Side-chain substitutions in a minibinder for holo-[acyl-carrier-protein] synthase

The target is holo-[acyl-carrier-protein] synthase: MIHGVGIDIVDVKRIEQATGRWGERFLKKVFTDAEISYCYTRFAPYNSLAVRFAGKEAFVKAFQTGEAISLRDIEILVDGKTGKPAVILHGATKQAFKSNIKKGIIHVSLSHDGGSAIASVIIEDNQ

The starting design is a minibinder of 73 residues: MSRAERRRQFAELAALAREVLANPGMPRAERRRLHAYILDRFDRVFNAGPMDDAADKAFEVFIRFFINDKGGQ

Modelled complex:
Amino acid sequence: MIHGVGIDIVDVKRIEQATGRWGERFLKKVFTDAEISYCYTRFAPYNSLAVRFAGKEAFVKAFQTGEAISLRDIEILVDGKTGKPAVILHGATKQAFKSNIKKGIIHVSLSHDGGSAIASVIIEDNQ
Amino acid sequence: MSRAERRRQFAELAALAREVLANPGMPRAERRRLHAYILDRFDRVFNAGPMDDAADKAFEVFIRFFINDKGGQ
């Protein structure tokens, strides 16, 4: 059963501007250390950061909770075995997810083109 | 600024930012004005005190507003 669906689009330039304005304070507030490390290995790190920001926002929309959610709790990393992005939940967000969704599976897709980053999230409850 | 007043200021700005983001029909000139107002006010309130829990929480709300609100173009 589909619990929810979320989509978000982000201007990569806004991520770059936020990084320039607030530096590591912005990065560490939104992204995990693993996400930052991975993104800065890429040729265009702001594209990789932007799709992850969009993915976190898409998750928030798909989850449909009234509770405050920290974006850093929503980690999006490439699975070394599949080569595909996967969502890993932490902290209070992980606990809220377990409380609201019995058998949850989170699907994420990330794409960027022409200065835009887009992400979609589908949350299943029944596997 | 007192800690209580700073917390009230953060709460007011967060509420305004959410209203702006939730209103796709807002006229472009009004959205641009509110975007500039929220950015300026946040900077003043944020820099008026230490990085306490209120400031830390407000920073995430403000980051999301900065990135998601198109009126900043």

The target site has a hydrophobic core that includes Val10, Ile15, Trp22, Phe26 and Phe53. Around it lie the basic Arg14, Arg21, Arg25 and Lys29 and the acidic Asp8 and Glu57. The binder lays its third helix across this surface, with its second helix alongside. Every structure and outcome here comes from computation, and none has been confirmed by experiment. Each candidate is built on and compared with the working design, the best up to that point.

What happens with F66M, in the binder's third helix? Predicted binding is reduced. Phe66 rests against target Arg14, Gln17, Ala18 and Trp22. Methionine keeps the backbone hydrogen bond to Arg14 but packs only against Ala18 and Trp22, so the slimmer side chain probably covers this patch less well.

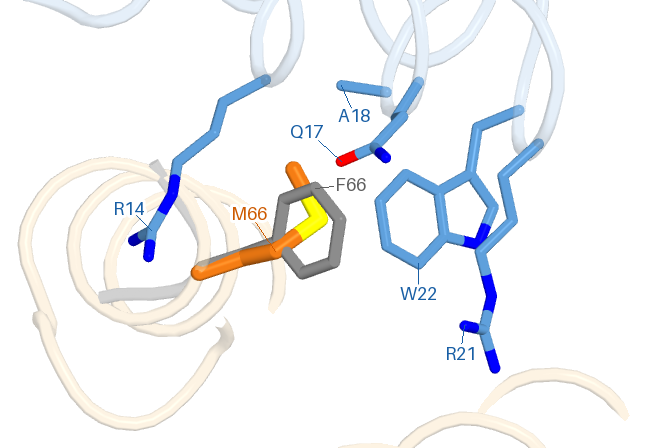
F66M beside target Arg14, Gln17, Ala18 and Trp22, with the old side chain gray, the new one orange and target residues blue. Only one of the repeated predictions is pictured each time, with dashes for its possible hydrogen bonds; only those that persist from model to model count as bonds in the text.

How do I67W and N68V fare together at the end of that helix? They are predicted to weaken binding greatly. Ile67 sits among target Arg14, Ile15, Phe26 and Phe53, whereas tryptophan lies toward Arg14, Gln17 and Ala18, perhaps too large for the original pocket. Val68 gains hydrophobic contacts but loses asparagine's hydrogen bond to target Glu57. Either substitution could be responsible.

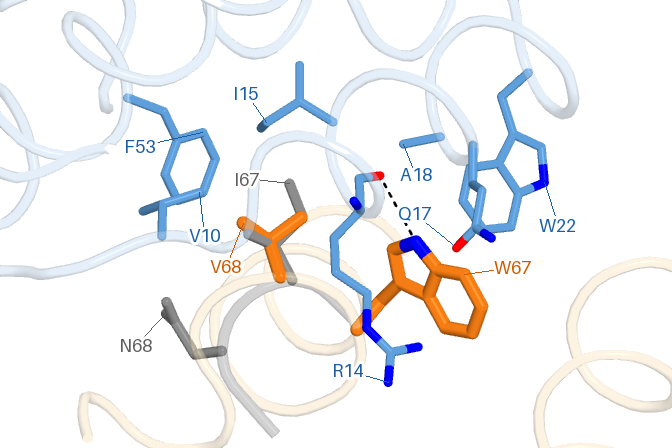
I67W and N68V with target Val10, Arg14, Ile15 and Phe53.

What about D56S, earlier in the third helix? It is predicted to improve binding and enters the working design. Aspartate's salt bridge to target Lys29 becomes a serine hydrogen bond, while the backbone bond to that lysine stays. Binder His35 also gains a hydrogen bond to target Arg14. A small neutral partner seems to suffice for Lys29, though the contacts do not show why it does better.

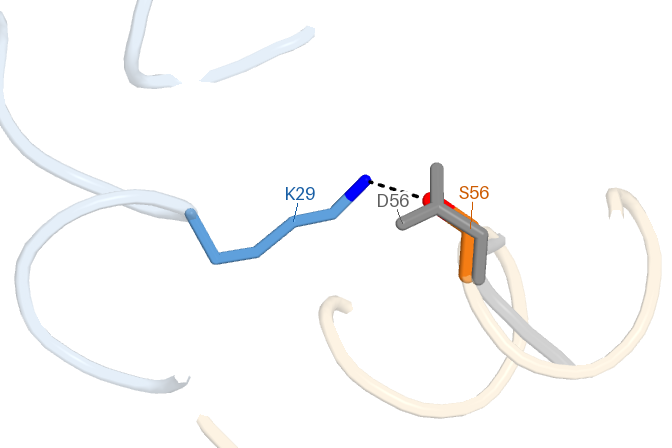
D56S next to target Lys29.

With Ser56 in place, what does F66M do? The candidate underperforms in silico by a wide margin. Methionine retains target Gln17, Ala18 and Trp22 but again stops packing against Arg14, which also loses its hydrogen bonds to binder His35 and Gly72. New hydrogen bonds elsewhere apparently do not compensate.

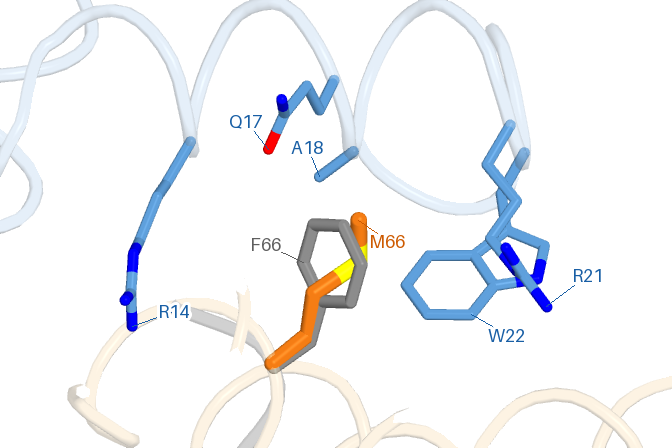
F66M in the Ser56 design, with target Arg14, Gln17, Ala18 and Trp22.

Suppose the third helix takes E60D and F66V: what follows? Predicted binding is sharply reduced. Asp60 forms a salt bridge with target Lys29 but gives up glutamate's hydrogen bond to the backbone of target Leu71. Of the target residues that Phe66 meets, valine keeps only Trp22. Both side chains are shorter, so lost reach is a plausible cause at either position.

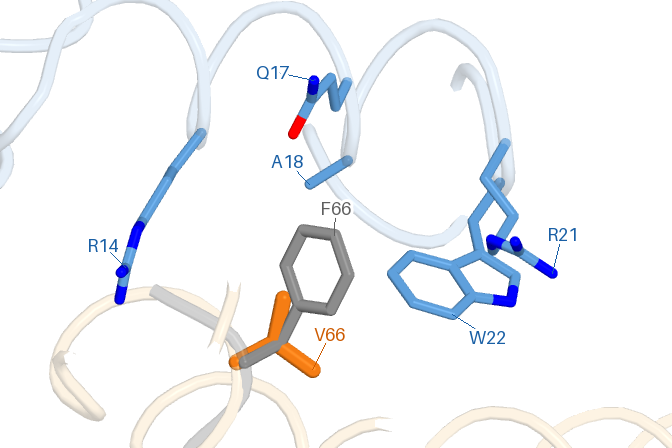
F66V with target Arg14, Gln17, Ala18 and Trp22.

And if L39Q in the second helix accompanies F66I? The pair is predicted to impair binding. Gln39 hydrogen-bonds to target Arg21, which leucine had leaned against. Ile66 holds the backbone bond to target Arg14 but none of the ring's packing, suggesting that a beta-branched side chain fits poorly, although its effect is not isolated.

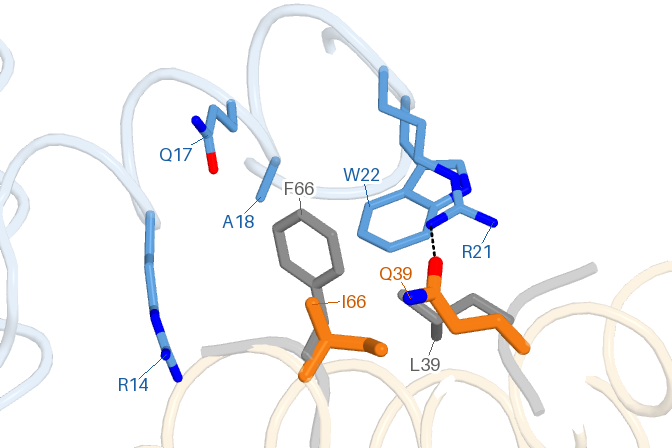
L39Q and F66I near target Arg14, Arg21 and Trp22.

What does I67R do on its own? It is predicted to be strongly deleterious. Isoleucine's contacts with target Ile15, Phe26 and Phe53 are hydrophobic, and burying a charge there, beside target Arg14, would probably be costly. The arginine variant cannot be placed reliably, so its contacts remain unknown.

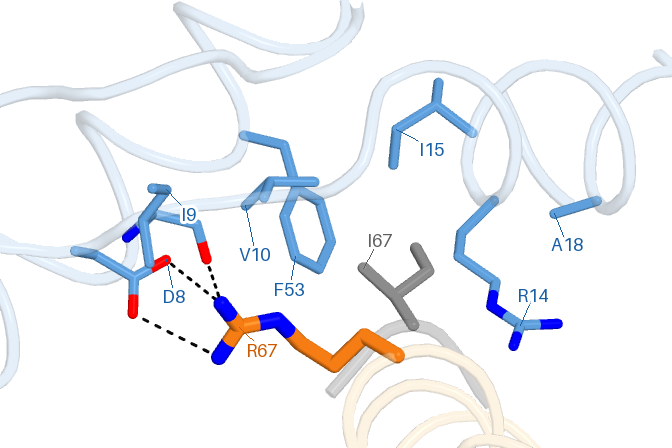
I67R with target Val10, Arg14, Ile15 and Phe53.

How does the middle of the third helix respond to F59Q? This substitution is predicted to weaken binding severely. Phe59 nestles among target Trp22, Arg25, Phe26 and Lys29, while glutamine only grazes Arg25 and Lys29. The aromatic rings and the long aliphatic stems of the basic residues seem to call for a large nonpolar partner.

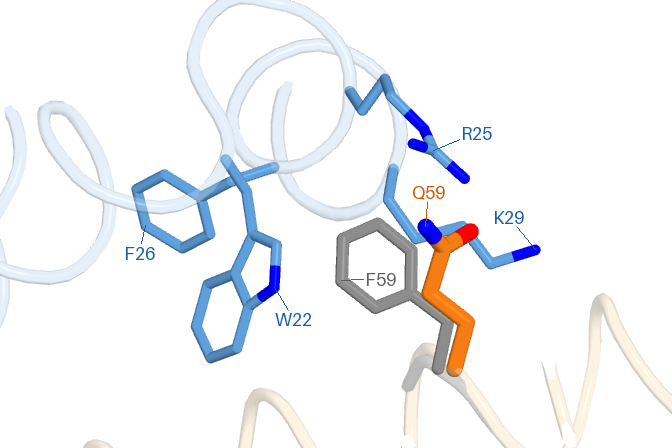
F59Q among target Trp22, Arg25, Phe26 and Lys29.

What comes of adding hydroxyls through F46Y, in the second helix, and F59Y? The candidate heavily underperforms in silico. Tyr46 lies closer against target Arg25, and Tyr59 keeps phenylalanine's partners while hydrogen-bonding to the backbone of target Phe26. These contacts do not explain the drop. Burying a hydroxyl may carry a cost, as may the loss of hydrogen bonds from binder His35 and Phe66 to target Arg14.

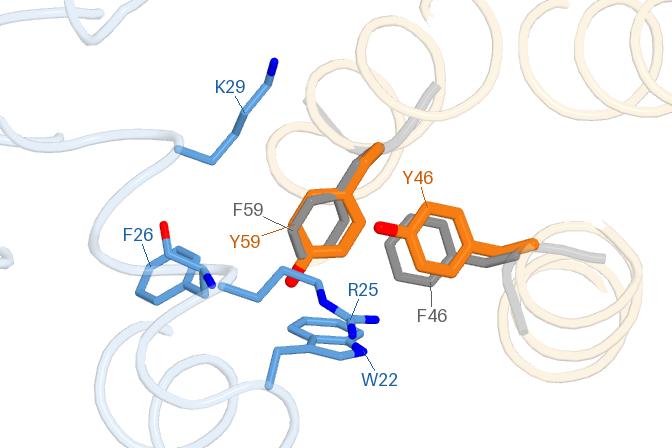
F46Y and F59Y with target Trp22, Arg25, Phe26 and Lys29.

Where does F66W leave the design? Predicted binding is reduced. Tryptophan still covers target Arg14, Gln17 and Ala18, but it loses Trp22 and the backbone hydrogen bond to Arg14. The larger ring may nudge the helix out of position.

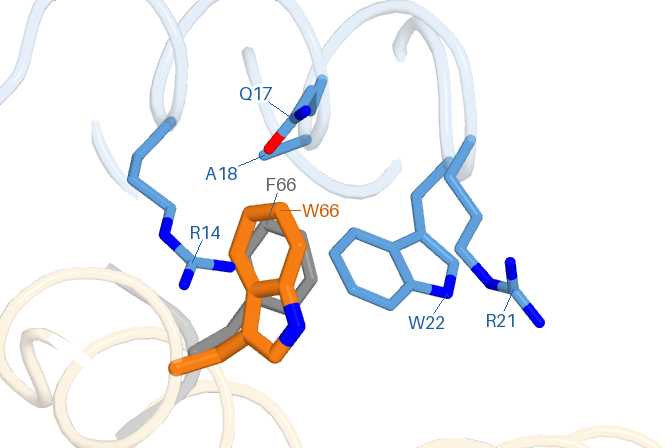
F66W beside target Arg14, Gln17, Ala18 and Trp22.

What is the effect of N68Y, at the end of the third helix? It is predicted to strengthen binding, and Tyr68 joins Ser56 in the working design. Asparagine offers only a hydrogen bond to target Glu57. Tyrosine lies against target Asp8, Val10, Phe53 and Glu57 and hydrogen-bonds to Asp8, so a ring with a polar tip appears to suit this partly hydrophobic, partly acidic corner. In the binder's second helix, Asp40 gains a salt bridge to target Arg21, and Phe42 and Asp43 engage target Trp22.

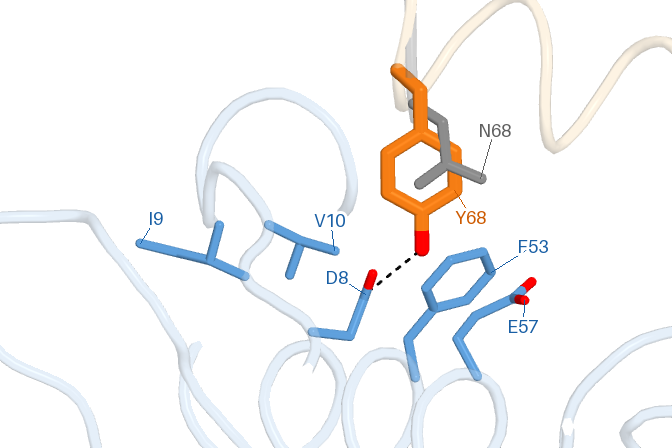
N68Y with target Asp8, Val10, Phe53 and Glu57.

How do N47Q, in the second helix, and I67T compare? Together they are predicted to impair binding greatly. Gln47 loses asparagine's hydrogen bond to target Arg25. Thr67 touches target Val10 and Phe53 but lets go of Arg14 and Ile15. Threonine may be too small and polar for the pocket, though the two effects cannot be separated.

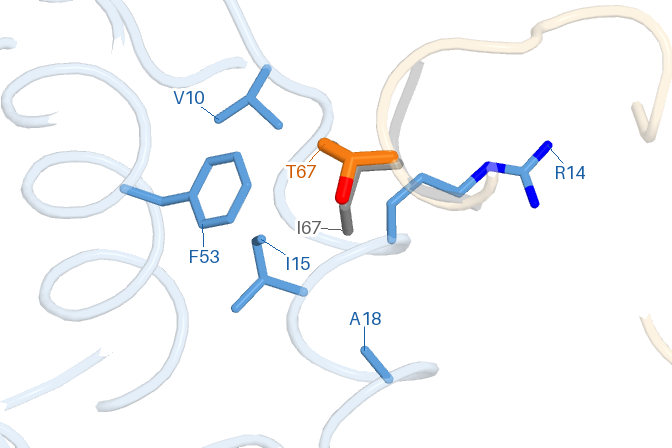
I67T among target Val10, Arg14, Ile15 and Phe53.

What if the substitution is F59A? Predicted binding is much reduced. Without the ring, packing against target Trp22, Arg25 and Phe26 disappears, and only a faint contact with Lys29 remains. Alanine adds no polar group, so the missing bulk is the likely cause.

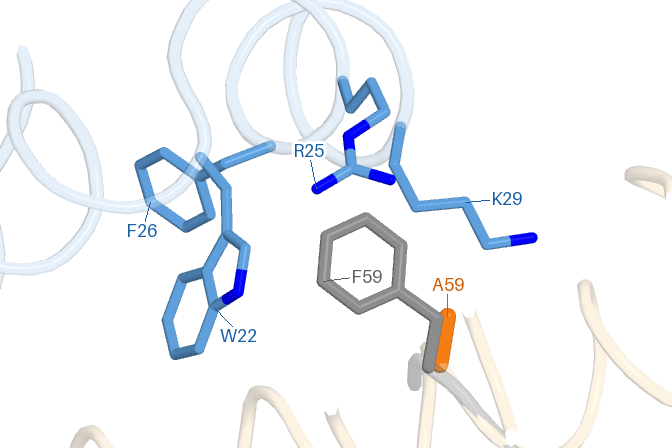
F59A with target Trp22, Arg25, Phe26 and Lys29.

What happens when E60Q removes a charge from the third helix? It is predicted to be roughly neutral and is not carried forward. Glu60 rests on target Lys29, whereas glutamine turns to target Leu71 and hydrogen-bonds to the target backbone there and at Ile69. One set of contacts seems to offset the other.

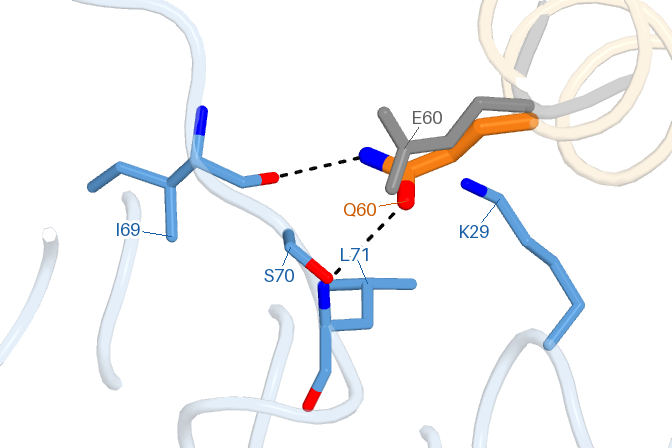
E60Q near target Lys29, Ile69, Ser70 and Leu71.

What do S56Y and Y68F bring as a pair? They are predicted to be highly deleterious. Tyr56 leans on target Lys29 without serine's hydrogen bonds. Phe68 keeps tyrosine's packing partners but cannot hydrogen-bond to target Asp8. The lost polar contacts probably matter, at one position or both.

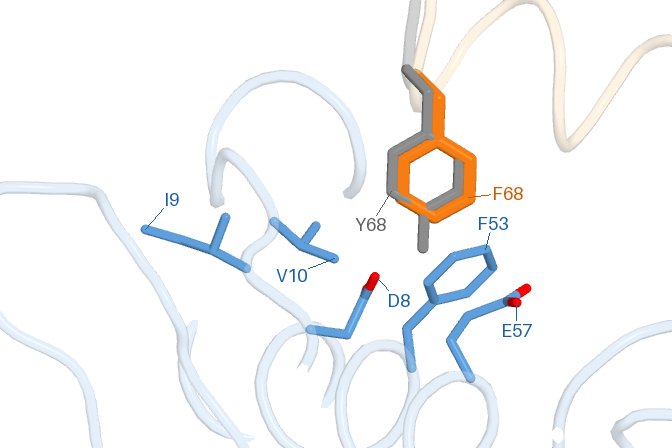
Y68F beside target Asp8, Val10, Phe53 and Glu57.

What about D43N in the second helix with K70Q in the binder's tail? This candidate underperforms in silico. Asp43 makes a salt bridge to target Arg21 and a hydrogen bond to target Trp22, and binder Lys70 pairs with target Asp11. The neutral amides merely brush those residues, and binder Asp40 also loses its bridge to Arg21. Charge pairing at the rim therefore appears to contribute.

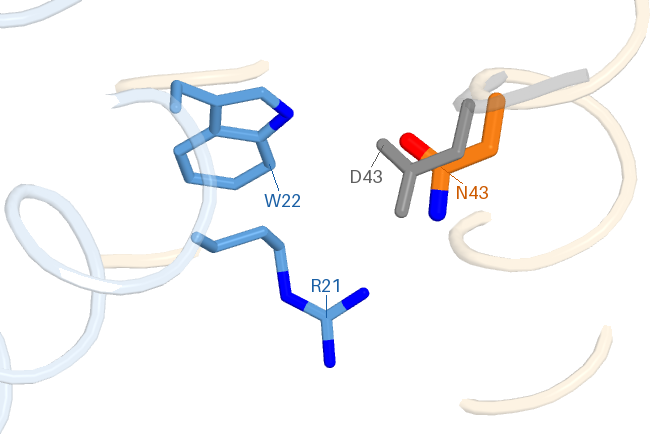
D43N with target Arg21 and Trp22.

How does the design take I67F? The substitution is predicted to weaken binding substantially. Phenylalanine keeps isoleucine's contacts with target Arg14, Ile15 and Phe53 and adds Val10, Ala18 and Phe26. Yet binder Phe42 and Ile63 come away from target Trp22, and binder Asp40 from target Arg21. The ring may wedge the helices out of place, gaining local contacts at the expense of the wider interface.

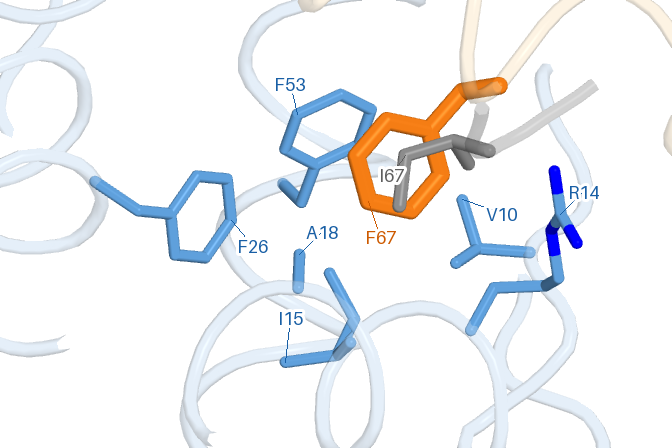
I67F among target Val10, Ile15, Ala18, Phe26 and Phe53.

What results from F62I and F66M, a helical turn apart? Predicted binding is improved, and both pass into the working design. Phe62 hardly reaches target Trp22, whereas isoleucine sits against it. Met66 again covers target Gln17, Ala18 and Trp22 and keeps only its backbone bond to Arg14, which now also bonds to the backbone of binder Ile67 and Asp69. Since F66M alone underperforms in earlier designs, its effect seems to depend on its surroundings, perhaps Ile62 or Tyr68, and neither new substitution can take sole credit.

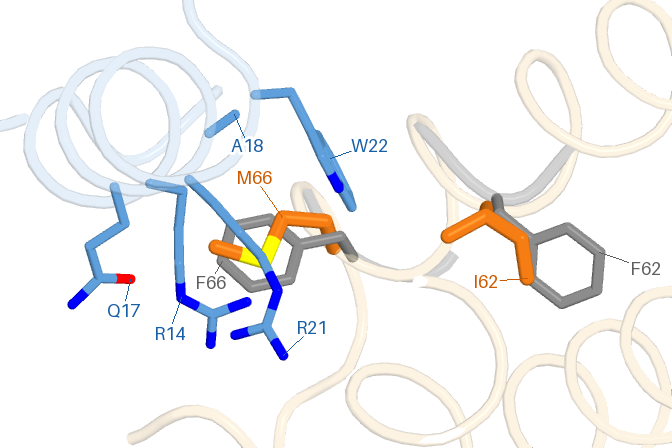
F62I and F66M with target Arg14, Gln17, Ala18 and Trp22.

What does D40V do in the second helix? Predicted binding is essentially unchanged, and the working design keeps Asp40. Valine gives up the salt bridge to target Arg21 and scarcely meets that residue. The bridge may be dispensable because binder Asp43 also pairs with Arg21.

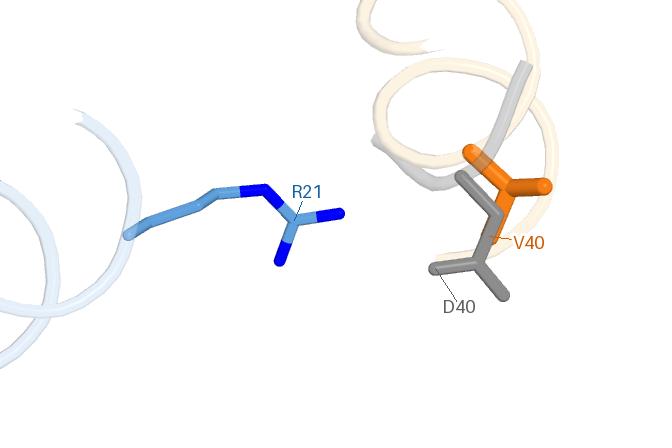
D40V next to target Arg21.

The best design overall carries D56S, F62I, F66M and N68Y, has a confidently predicted interface and far outperforms the start in silico: MSRAERRRQFAELAALAREVLANPGMPRAERRRLHAYILDRFDRVFNAGPMDDAASKAFEVIIRFMIYDKGGQ

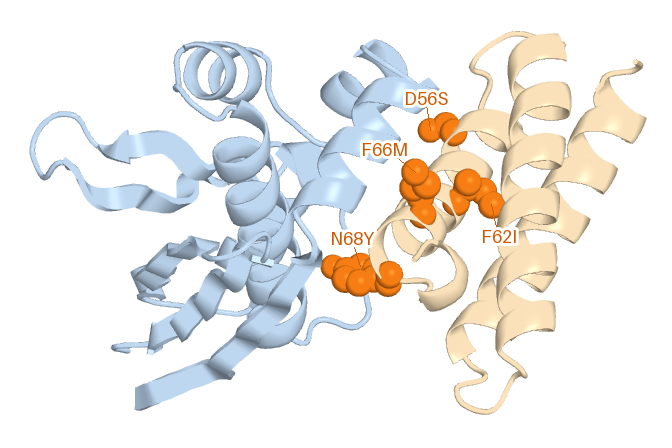
The final complex, with the target pale blue, the binder pale orange and the side chains that differ from the start as orange spheres.

So what does this target want from a binder? The predictions favor a helix anchored by closely fitted hydrophobic side chains: Phe59 against target Trp22 and Phe26, and Ile67 against target Val10, Ile15 and Phe53. Binder Ile63 packs between them, though it is never varied. The predictions also favor tyrosine at 68, reaching target Asp8, and a small hydrogen-bonding serine at 56, facing target Lys29. At 66 they prefer phenylalanine in the earlier designs and accept methionine alongside Ile62 and Tyr68.

At the rim, the predictions favor keeping binder Asp43 and Lys70, tested only together, opposite target Arg21 and Asp11, while the charges at 40 and 60 each appear dispensable. They disfavor a small or polar residue at 59 and a charged or aromatic one at 67. Tryptophan at 66 also fares poorly, as do valine or isoleucine there and threonine at 67, though these last three are seen only in paired substitutions.